# Fitting an antibody to a patchwork of charges

A surface of mixed charge poses an awkward problem: a side chain that attracts one residue may repel its neighbor. This site on the RQC P-site tRNA stabilizing factor from Oscillospiraceae combines lysines, arginines and acids with valines and a phenylalanine. The binder is an antibody Fv, made of heavy and light variable domains.

Target sequence: MRLDKYLKVSRIIKRRTVANEVCDAGKAVVNGKVARASYDVKVGDVVELNFESRSVKFRVDKVVETIRKEDVSSMYTPL

Starting design: VH: QITLKESGPTLVKPTQTLTLTCTVSGFSLTSHYVHWIRQPPGKALEWLGVIYTRGRTYYNAAFMSRLTITKDNSKNQVVLTMNNMDPVDTATYYCARTEPGIKKFDYWGQGTLVTVSS VL: DIQMTQSPSSLSASVGDRVTITCKASQDIDNDLAWYQQKPGKAPKLLIYDASNLHTGVPDRFSGSGYGTDFTFTISSLQPEDIATYFCQQKYDPPYTFGQGTKLEIK

Backbone model:
């Protein structure tokens, strides 16, 4: 699954176009390496989103195409 | 120092087109989104639309038929164009910024009052 | 569109009082809610984002809470400089709608 789609499905970033821009602006780091929006997300990946105002870091626990809103927290563990 | 400043006409006649310019400093239009918001006198703020870093726009459906937002990254300018102005469009117009993926309007311009009357 | 209903519409309180303002969304907006202060003739000033996070440089007498549809803004001890209109905004879905505001006055 693409990183931009993962961020949208997990609701970490609500809009896919915004997720795409965040990744391609070099703000997404996966396992210590800057990742493009097209990066193929794997369970166990450590993702860091480095915004000007704050950083968000999490581990990928589940990669699914669709999920109910109430279940999205099962997709990742905040670090 | 981060600043946004609205400029343009303060008086517009009904049916005319309004053009406002938001000039930004202390950040790049390639790194932040710029939004237009207006406030009619004594009323709630109304969100008009946003221009994203790559130039794509998203408009409030209530205004989208007559609203255009453009930008020039090299001039640090975001331009609001609103066609067919009416007295109900009298408001203070603001530009404000957000960081992609962050849900806060941290910096606003001072606003410019636009009066629409014959 | 997501409607933001704010109450009360106006409020008069004494210096040192605890002030509480509420905001209700017409649908679940998670914590995607901000609180602003606006003084006459001035742009809005961000106080609280993500429902409860204090914006940089904002005094800690300001606080926010809530999740889903019901949100509360509190001034723990009202100061004379807090005379303003306060309003909420949702950033869950565009158009990013605002509450009608609460005018706060000092007795």
């Amino acid at each position: 699954m693409r990183l931009d789609k993962y961020l949208k499905v997990s609701r970490i970033i609500k809009r896919r176009t915004v997720a795409n821009e965040v990744c391609d602006a070099g703000k997404a780091v996966v396992n210590g390496k800057v990742a493009r929006a097209s990066y193929d997300v794997k369970v166990g990946d450590v993702v860091e989103l480095n915004f000007e105002s704050r950083s968000v870091k999490f581990r990928v626990d589940k990669v699914v195409e669709t999920i109910r809103k109430e279940d999205v927290s099962s997709m990742y563990t905040p670090l | 120092q981060i600043t946004l400043k609205e400029s343009g006409p303060t008086l517009v006649k009904p049916t005319q087109t309004l053009t406002l310019t938001c000039t930004v400093s202390g950040f790049s239009l390639t790194s932040h989104y710029v939004h237009w918001i207006r406030q009619p006198p004594g009323k709630a703020l109304e969100w008009l639309g946003v221009i994203y870093t790559r130039g794509r726009t998203y408009y409030n459906a209530a205004f989208m038929s007559r609203l255009t937002i453009t930008k020039d990254n090299s001039k640090n300018q975001v331009v609001l164009t609103m066609n067919n102005m009416d007295p109900v469009d009298t408001a203070t117009y603001y530009c404000a910024r957000t960081e992609p993926g962050i849900k806060k309007f941290d910096y606003w311009g001072q606003g410019t009052l636009v009066t629409v009357s014959s | 569109d997501i409607q933001m209903t704010q109450s009360p519409s106006s409020l008069s309180a004494s210096v040192g009082d605890r002030v509480t303002i509420t905001c209700k969304a017409s649908q679940d907006i998670d914590n995607d809610l901000a609180w602003y202060q606006q003084k006459p003739g001035k742009a809005p000033k961000l106080l609280i984002y993500d429902a409860s996070n204090l914006h940089t440089g904002v005094p800690d007498r300001f606080s926010g809470s809530g999740y889903g549809t019901d949100f509360t803004f509190t001034i723990s001890s009202l100061q004379p400089e807090d005379i303003a209109t306060y309003f909420c905004q949702q950033k869950y879905d565009p158009p990013y709608t605002f509450g009608q505001g609460t005018k706060l006055e000092i007795k």

All structures and outcomes here are computed predictions, with no experiment behind them. Numbering runs sequentially along each chain, without an antibody numbering scheme. Each step makes one or more swaps in the template, meaning the best design so far.

## Step 1: heavy E99->K

Next to the template, the heavy E99->K variant is predicted to bind far worse. In CDR-H3, E99 forms a salt bridge with target K27, rests against target F51 and E52, and hydrogen-bonds to the backbone of target E52 and S53. The lysine variant has no reliable pose, plausibly because a positive charge now faces K27.

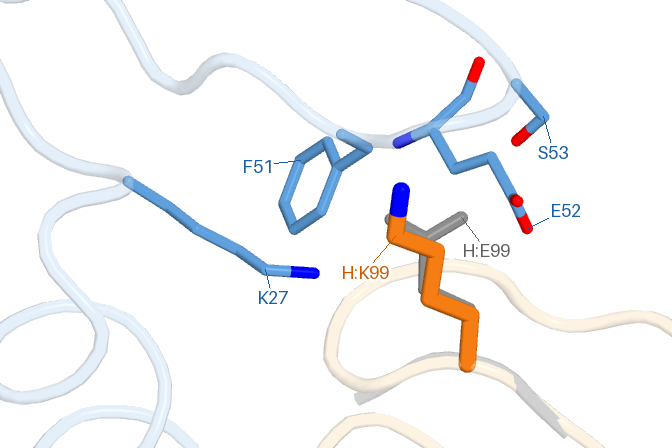
Heavy E99->K laid onto the earlier pose, with the old side chain gray, the new one orange, and target K27, F51, E52 and S53 blue. Here and below, any dashes link polar atoms that lie close in one sampled model; the text counts only contacts that most of the models share.

## Step 2: light D93->W

With light D93->W present, the binder's hold is expected to loosen. This CDR-L3 aspartate pairs with target K14. Tryptophan removes the charge and adds bulk, and either could be responsible, since the new pose is uncertain.

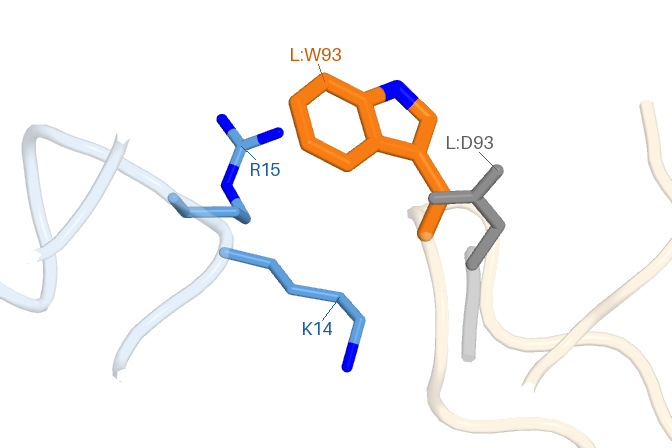
Light D93->W beside target K14 and R15.

## Step 3: heavy Y58->D

Under heavy Y58->D, modelled binding is better. The CDR-H2 tyrosine only grazes target R15, whereas aspartate forms a salt bridge with it. A complementary charge seems more useful here than a loosely placed ring, and the swap joins the template.

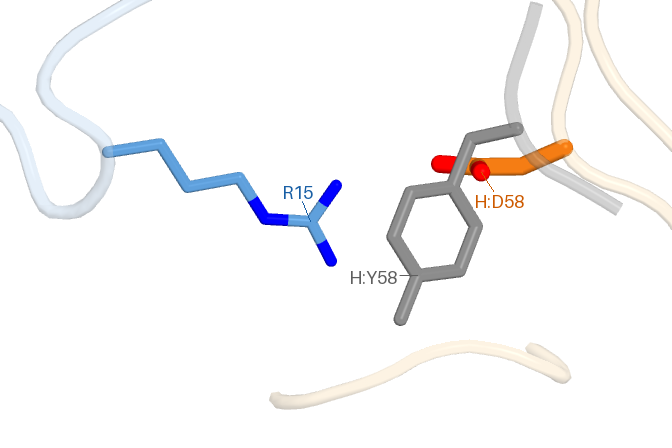
Heavy Y58->D beside target R15.

## Step 4: heavy G101->S

Due to heavy G101->S, the predicted interaction is severely undermined. This CDR-H3 glycine lightly brushes target V18, V22 and F51, and the serine variant cannot be placed with confidence. Even a small polar side chain may fit poorly against this greasy patch, or the loop may need glycine's backbone freedom.

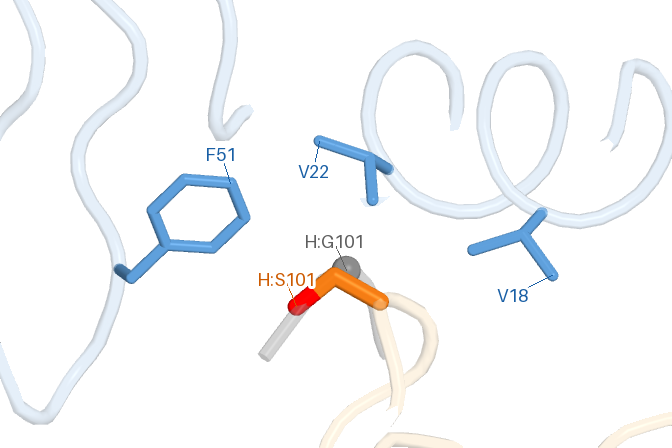
Heavy G101->S laid onto the earlier pose, with target V18, V22 and F51.

## Step 5: heavy T53->K

Compared with the template, heavy T53->K is computed to bind far worse. The CDR-H2 threonine hydrogen-bonds to target E21. Lysine looks like a natural partner for that acid, yet no convincing pose emerges. Perhaps it is too long for a spot where a short side chain already reaches.

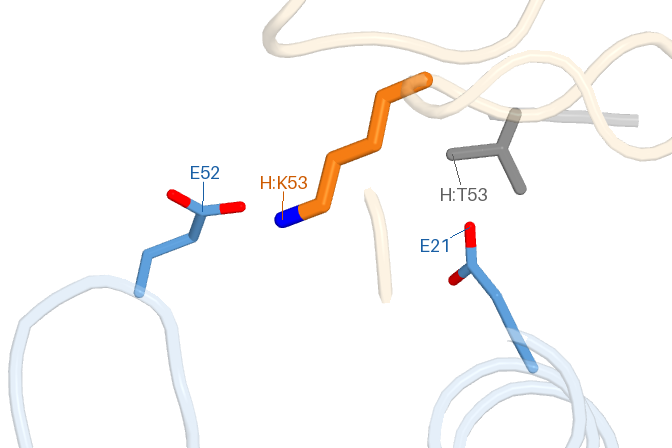
Heavy T53->K with target E21 and E52.

## Step 6: heavy H32->Y

With heavy H32->Y in place, the predicted grip stays about the same. Histidine and tyrosine both hydrogen-bond to target E52 from CDR-H1, so one polar ring apparently stands in for the other. The template keeps histidine.

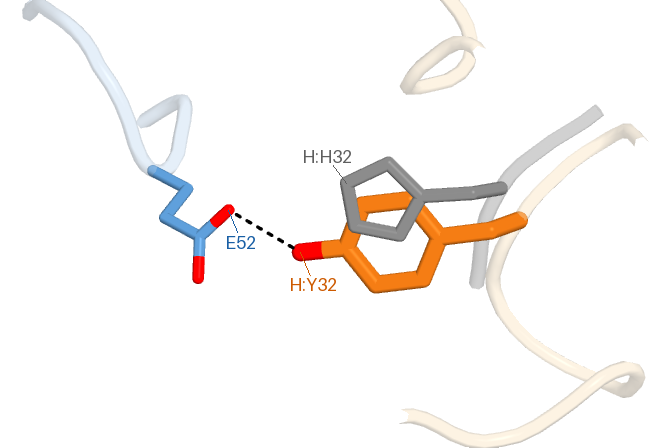
Heavy H32->Y beside target E52.

## Step 7: heavy T98->R

Under heavy T98->R, predicted binding improves. Threonine at this CDR-H3 position has no lasting contact with the target, while arginine makes a salt bridge to target E21.

The pose also shifts. Heavy E99 now packs against target K27, and heavy P100 against target A25 and K27. Hydrogen bonds from heavy H32, T53 and R54 to target E52, E21 and N20, respectively, disappear. The new charge pair and packing appear to outweigh those losses, and R98 is carried forward.

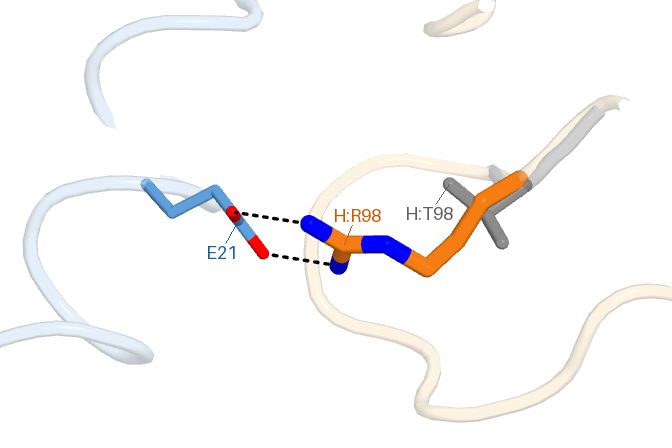
Heavy T98->R with target E21, the old binder laid onto the new pose.

## Step 8: heavy E99->D / light D30->E / light Y92->V

Due to these swaps, the modelled interaction is greatly weakened. In the template, heavy E99 bridges to target K27, light D30 skims target K14, and light Y92 lies against target R15 while hydrogen-bonding to it through the backbone.

The variant has no dependable pose. Aspartate may fall short where glutamate reaches, and valine lacks tyrosine's broad face, but the effects cannot be separated.

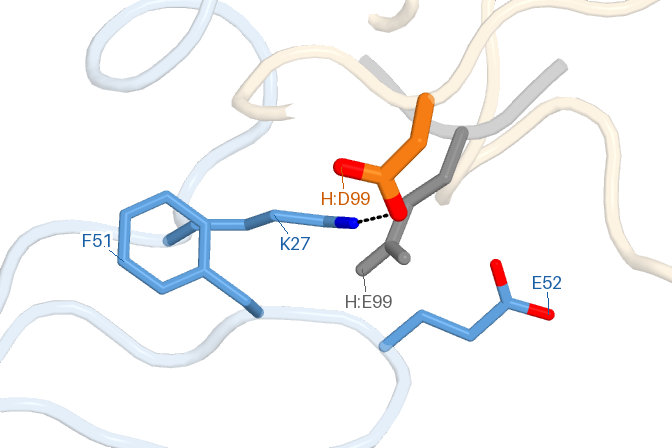
Heavy E99->D with target K27, F51 and E52.

## Step 9: heavy R54->T / heavy R98->K / light D93->S

Next to the template, this variant is expected to bind far worse. Each replaced residue makes a salt bridge: heavy R54 with target D24, heavy R98 with target E21, and light D93, by now, with target R15. Threonine and serine erase charges, while lysine keeps its charge but has less reach than arginine. With the new pose unresolved, no single swap can take the blame.

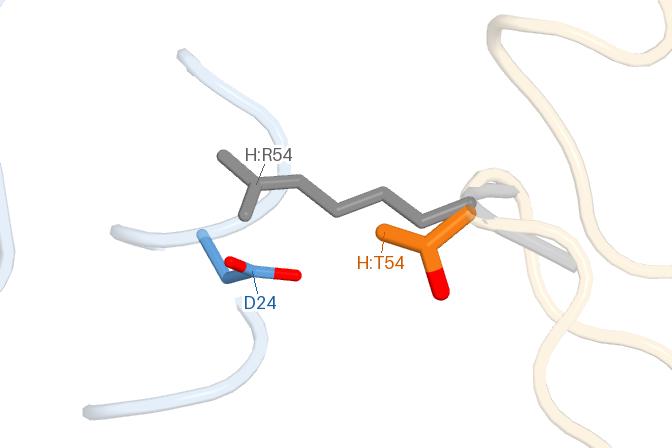
Heavy R54->T laid onto the earlier pose, with target D24.

## Step 10: heavy Y33->S / heavy R54->E / heavy E99->Y

With these swaps present, the hold is predicted to loosen sharply. Heavy Y33 leans on target E21 and hydrogen-bonds to it, while heavy R54 and E99 pair with target D24 and K27. No trustworthy pose remains. Losing the Y33 ring, setting an acid opposite D24 and neutralizing K27's partner could all contribute.

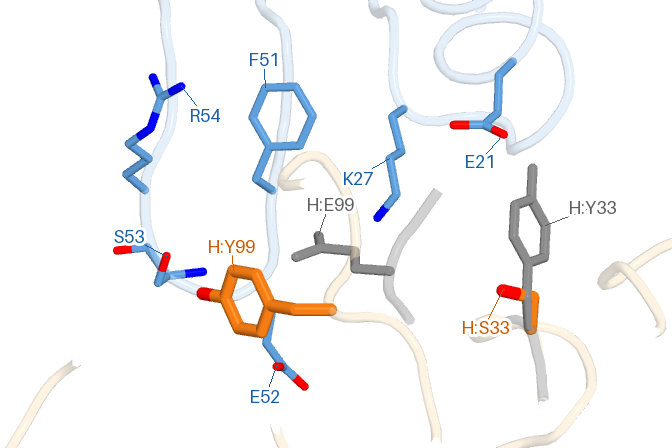
Heavy E99->Y / heavy Y33->S laid onto the earlier pose, with target E21, K27, F51, E52, S53 and R54.

## Step 11: heavy Y52->R / heavy K103->L / light K91->F

Under this combination, computed binding is better. Heavy K103 holds a positive charge near target R15, whereas leucine is neutral and lightly touches target K14 and R15. Light K91 has no steady contact, and its phenylalanine replacement just reaches R15. Heavy Y52 grazes target E21, but arginine there finds no regular partner.

Elsewhere, heavy P100 gains packing against target E21, heavy R54 comes near the similarly charged target R36, and light D93 loses its bridge to R15. Less positive charge around R15 is a reasonable explanation for the gain, although no swap is tested alone. All three enter the template.

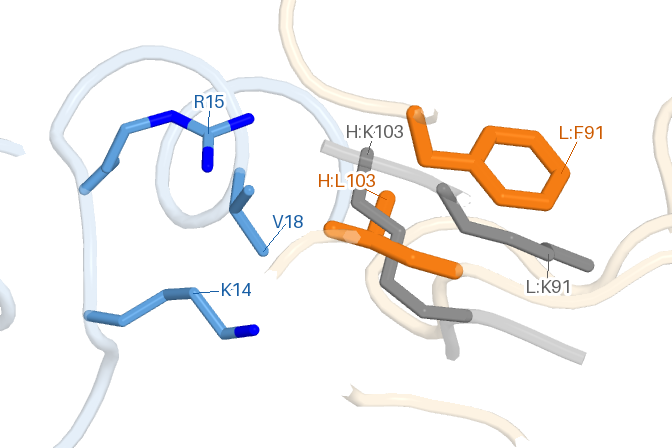
Heavy K103->L / light K91->F with target K14, R15 and V18.

## Step 12: heavy R98->T / heavy E99->N / heavy L103->M

These swaps badly undermine the predicted interaction. Heavy R98 and E99 bridge to target E21 and K27, while heavy L103 only brushes target K14 and R15. The variant cannot be positioned reliably. The lost charges seem likelier culprits than the mild change to methionine, though that remains an inference.

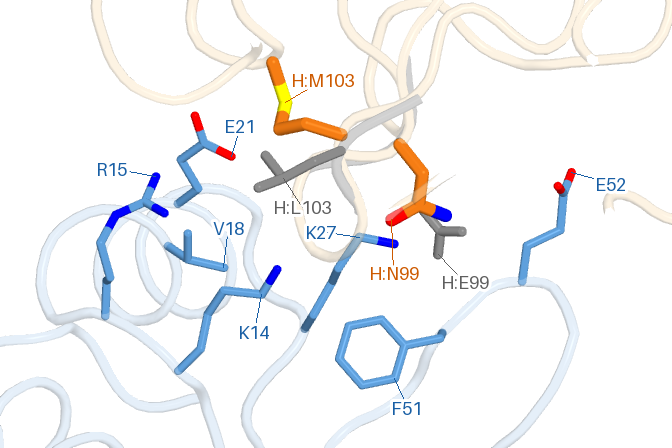
Heavy E99->N / heavy L103->M laid onto the earlier pose, with target K14, R15, V18, E21, K27, F51 and E52.

## Step 13: heavy R97->K / heavy G101->L / light D32->Y

Against the template, this variant is modelled as binding far worse. Heavy R97 pairs with target E52, the backbone of heavy G101 hydrogen-bonds to target E21, and light D32 bridges to target K14 and R15. No clear pose survives the swaps. Trouble with leucine would fit the earlier serine result at heavy 101, but the other changes may matter too.

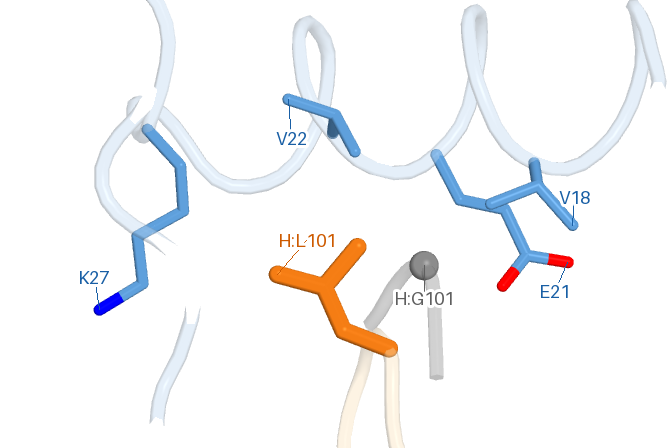
Heavy G101->L with target V18, E21, V22 and K27.

## Step 14: heavy R54->S / heavy I102->R / light D32->Y

Once these swaps are present, the expected hold is much looser. Serine at heavy 54 gives up the packing and salt bridge with target D24. Arginine at heavy 102 rests on target F51 as isoleucine does, but brings its charge near the target's own R54. Tyrosine at light 32 lies against target K14 and R15 without aspartate's salt bridges.

Light D30 and D93 pick up bridges to K14 and R15, respectively, which apparently do not make up for the combined cost.

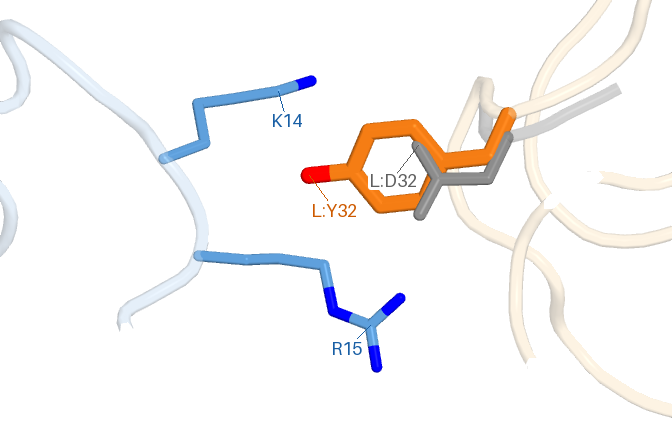
Light D32->Y with target K14 and R15.

## Step 15: heavy R98->E

Under heavy R98->E, predicted binding is worse. The salt bridge to target E21 is lost, glutamate finds no stable contact, and the pose shifts. Heavy Y33 gains packing on target V18 and a hydrogen bond to E21, but heavy R54 and E99 stop packing against target D24 and K27, and heavy R52 approaches the positive target R15. This single swap supports the idea that heavy 98 serves as a counter-charge for E21.

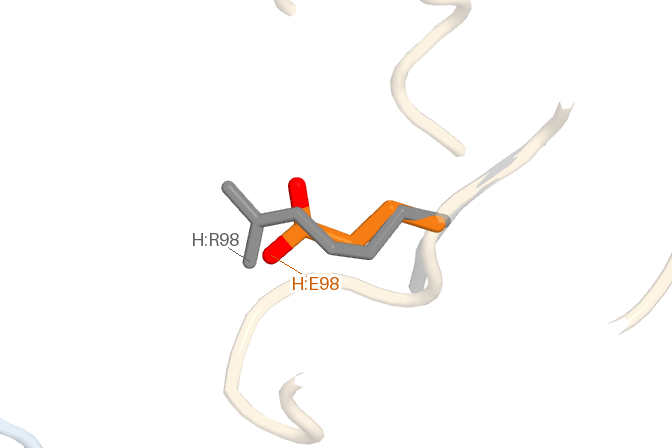
Heavy R98->E, with the old binder laid onto the new pose.

## The resulting design

The best design is the template from step 11, carrying heavy Y52->R / heavy Y58->D / heavy T98->R / heavy K103->L / light K91->F. It is predicted to bind far better than the start, and its interface is modelled with confidence.

Final design: VH: QITLKESGPTLVKPTQTLTLTCTVSGFSLTSHYVHWIRQPPGKALEWLGVIRTRGRTDYNAAFMSRLTITKDNSKNQVVLTMNNMDPVDTATYYCARREPGILKFDYWGQGTLVTVSS VL: DIQMTQSPSSLSASVGDRVTITCKASQDIDNDLAWYQQKPGKAPKLLIYDASNLHTGVPDRFSGSGYGTDFTFTISSLQPEDIATYFCQQFYDPPYTFGQGTKLEIK

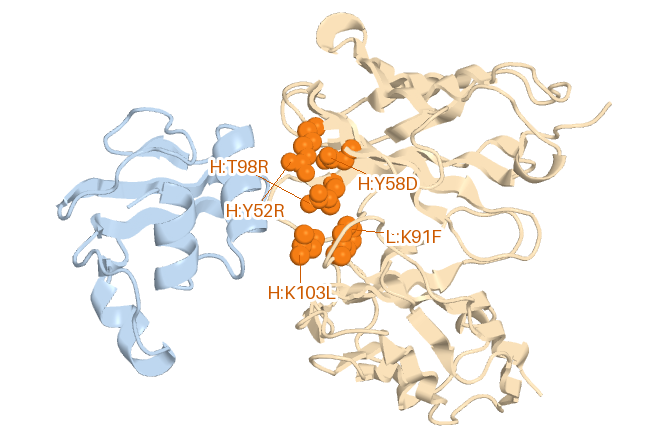
The whole final complex, with the target pale blue, the binder pale orange, and side chains that differ from the start as orange spheres.

## What this target wants

The predictions favor a CDR-H3 that answers each charge in turn: heavy R97 for target E52, heavy R98 for target E21, and heavy E99 for target K27. Next come heavy P100 for packing, glycine at heavy 101, and the hydrophobic heavy I102 against target F51. Heavy Y33 and R54 add support at target E21 and D24.

Around target K14 and R15, they favor acidic or neutral partners. Light D32 and D50 supply salt bridges, light N31 a hydrogen bond, and light Y92 an aromatic face, with nonpolar heavy L103 and light F91 nearby. Aspartate is also favored at heavy 58, though its bridge to R15 is not among the final design's main contacts.

The clearest things to avoid are reversed charges at heavy 98 or 99, a side chain at heavy 101, lysine at heavy 53 and tryptophan at light 93. Preferences drawn only from combined swaps are less certain.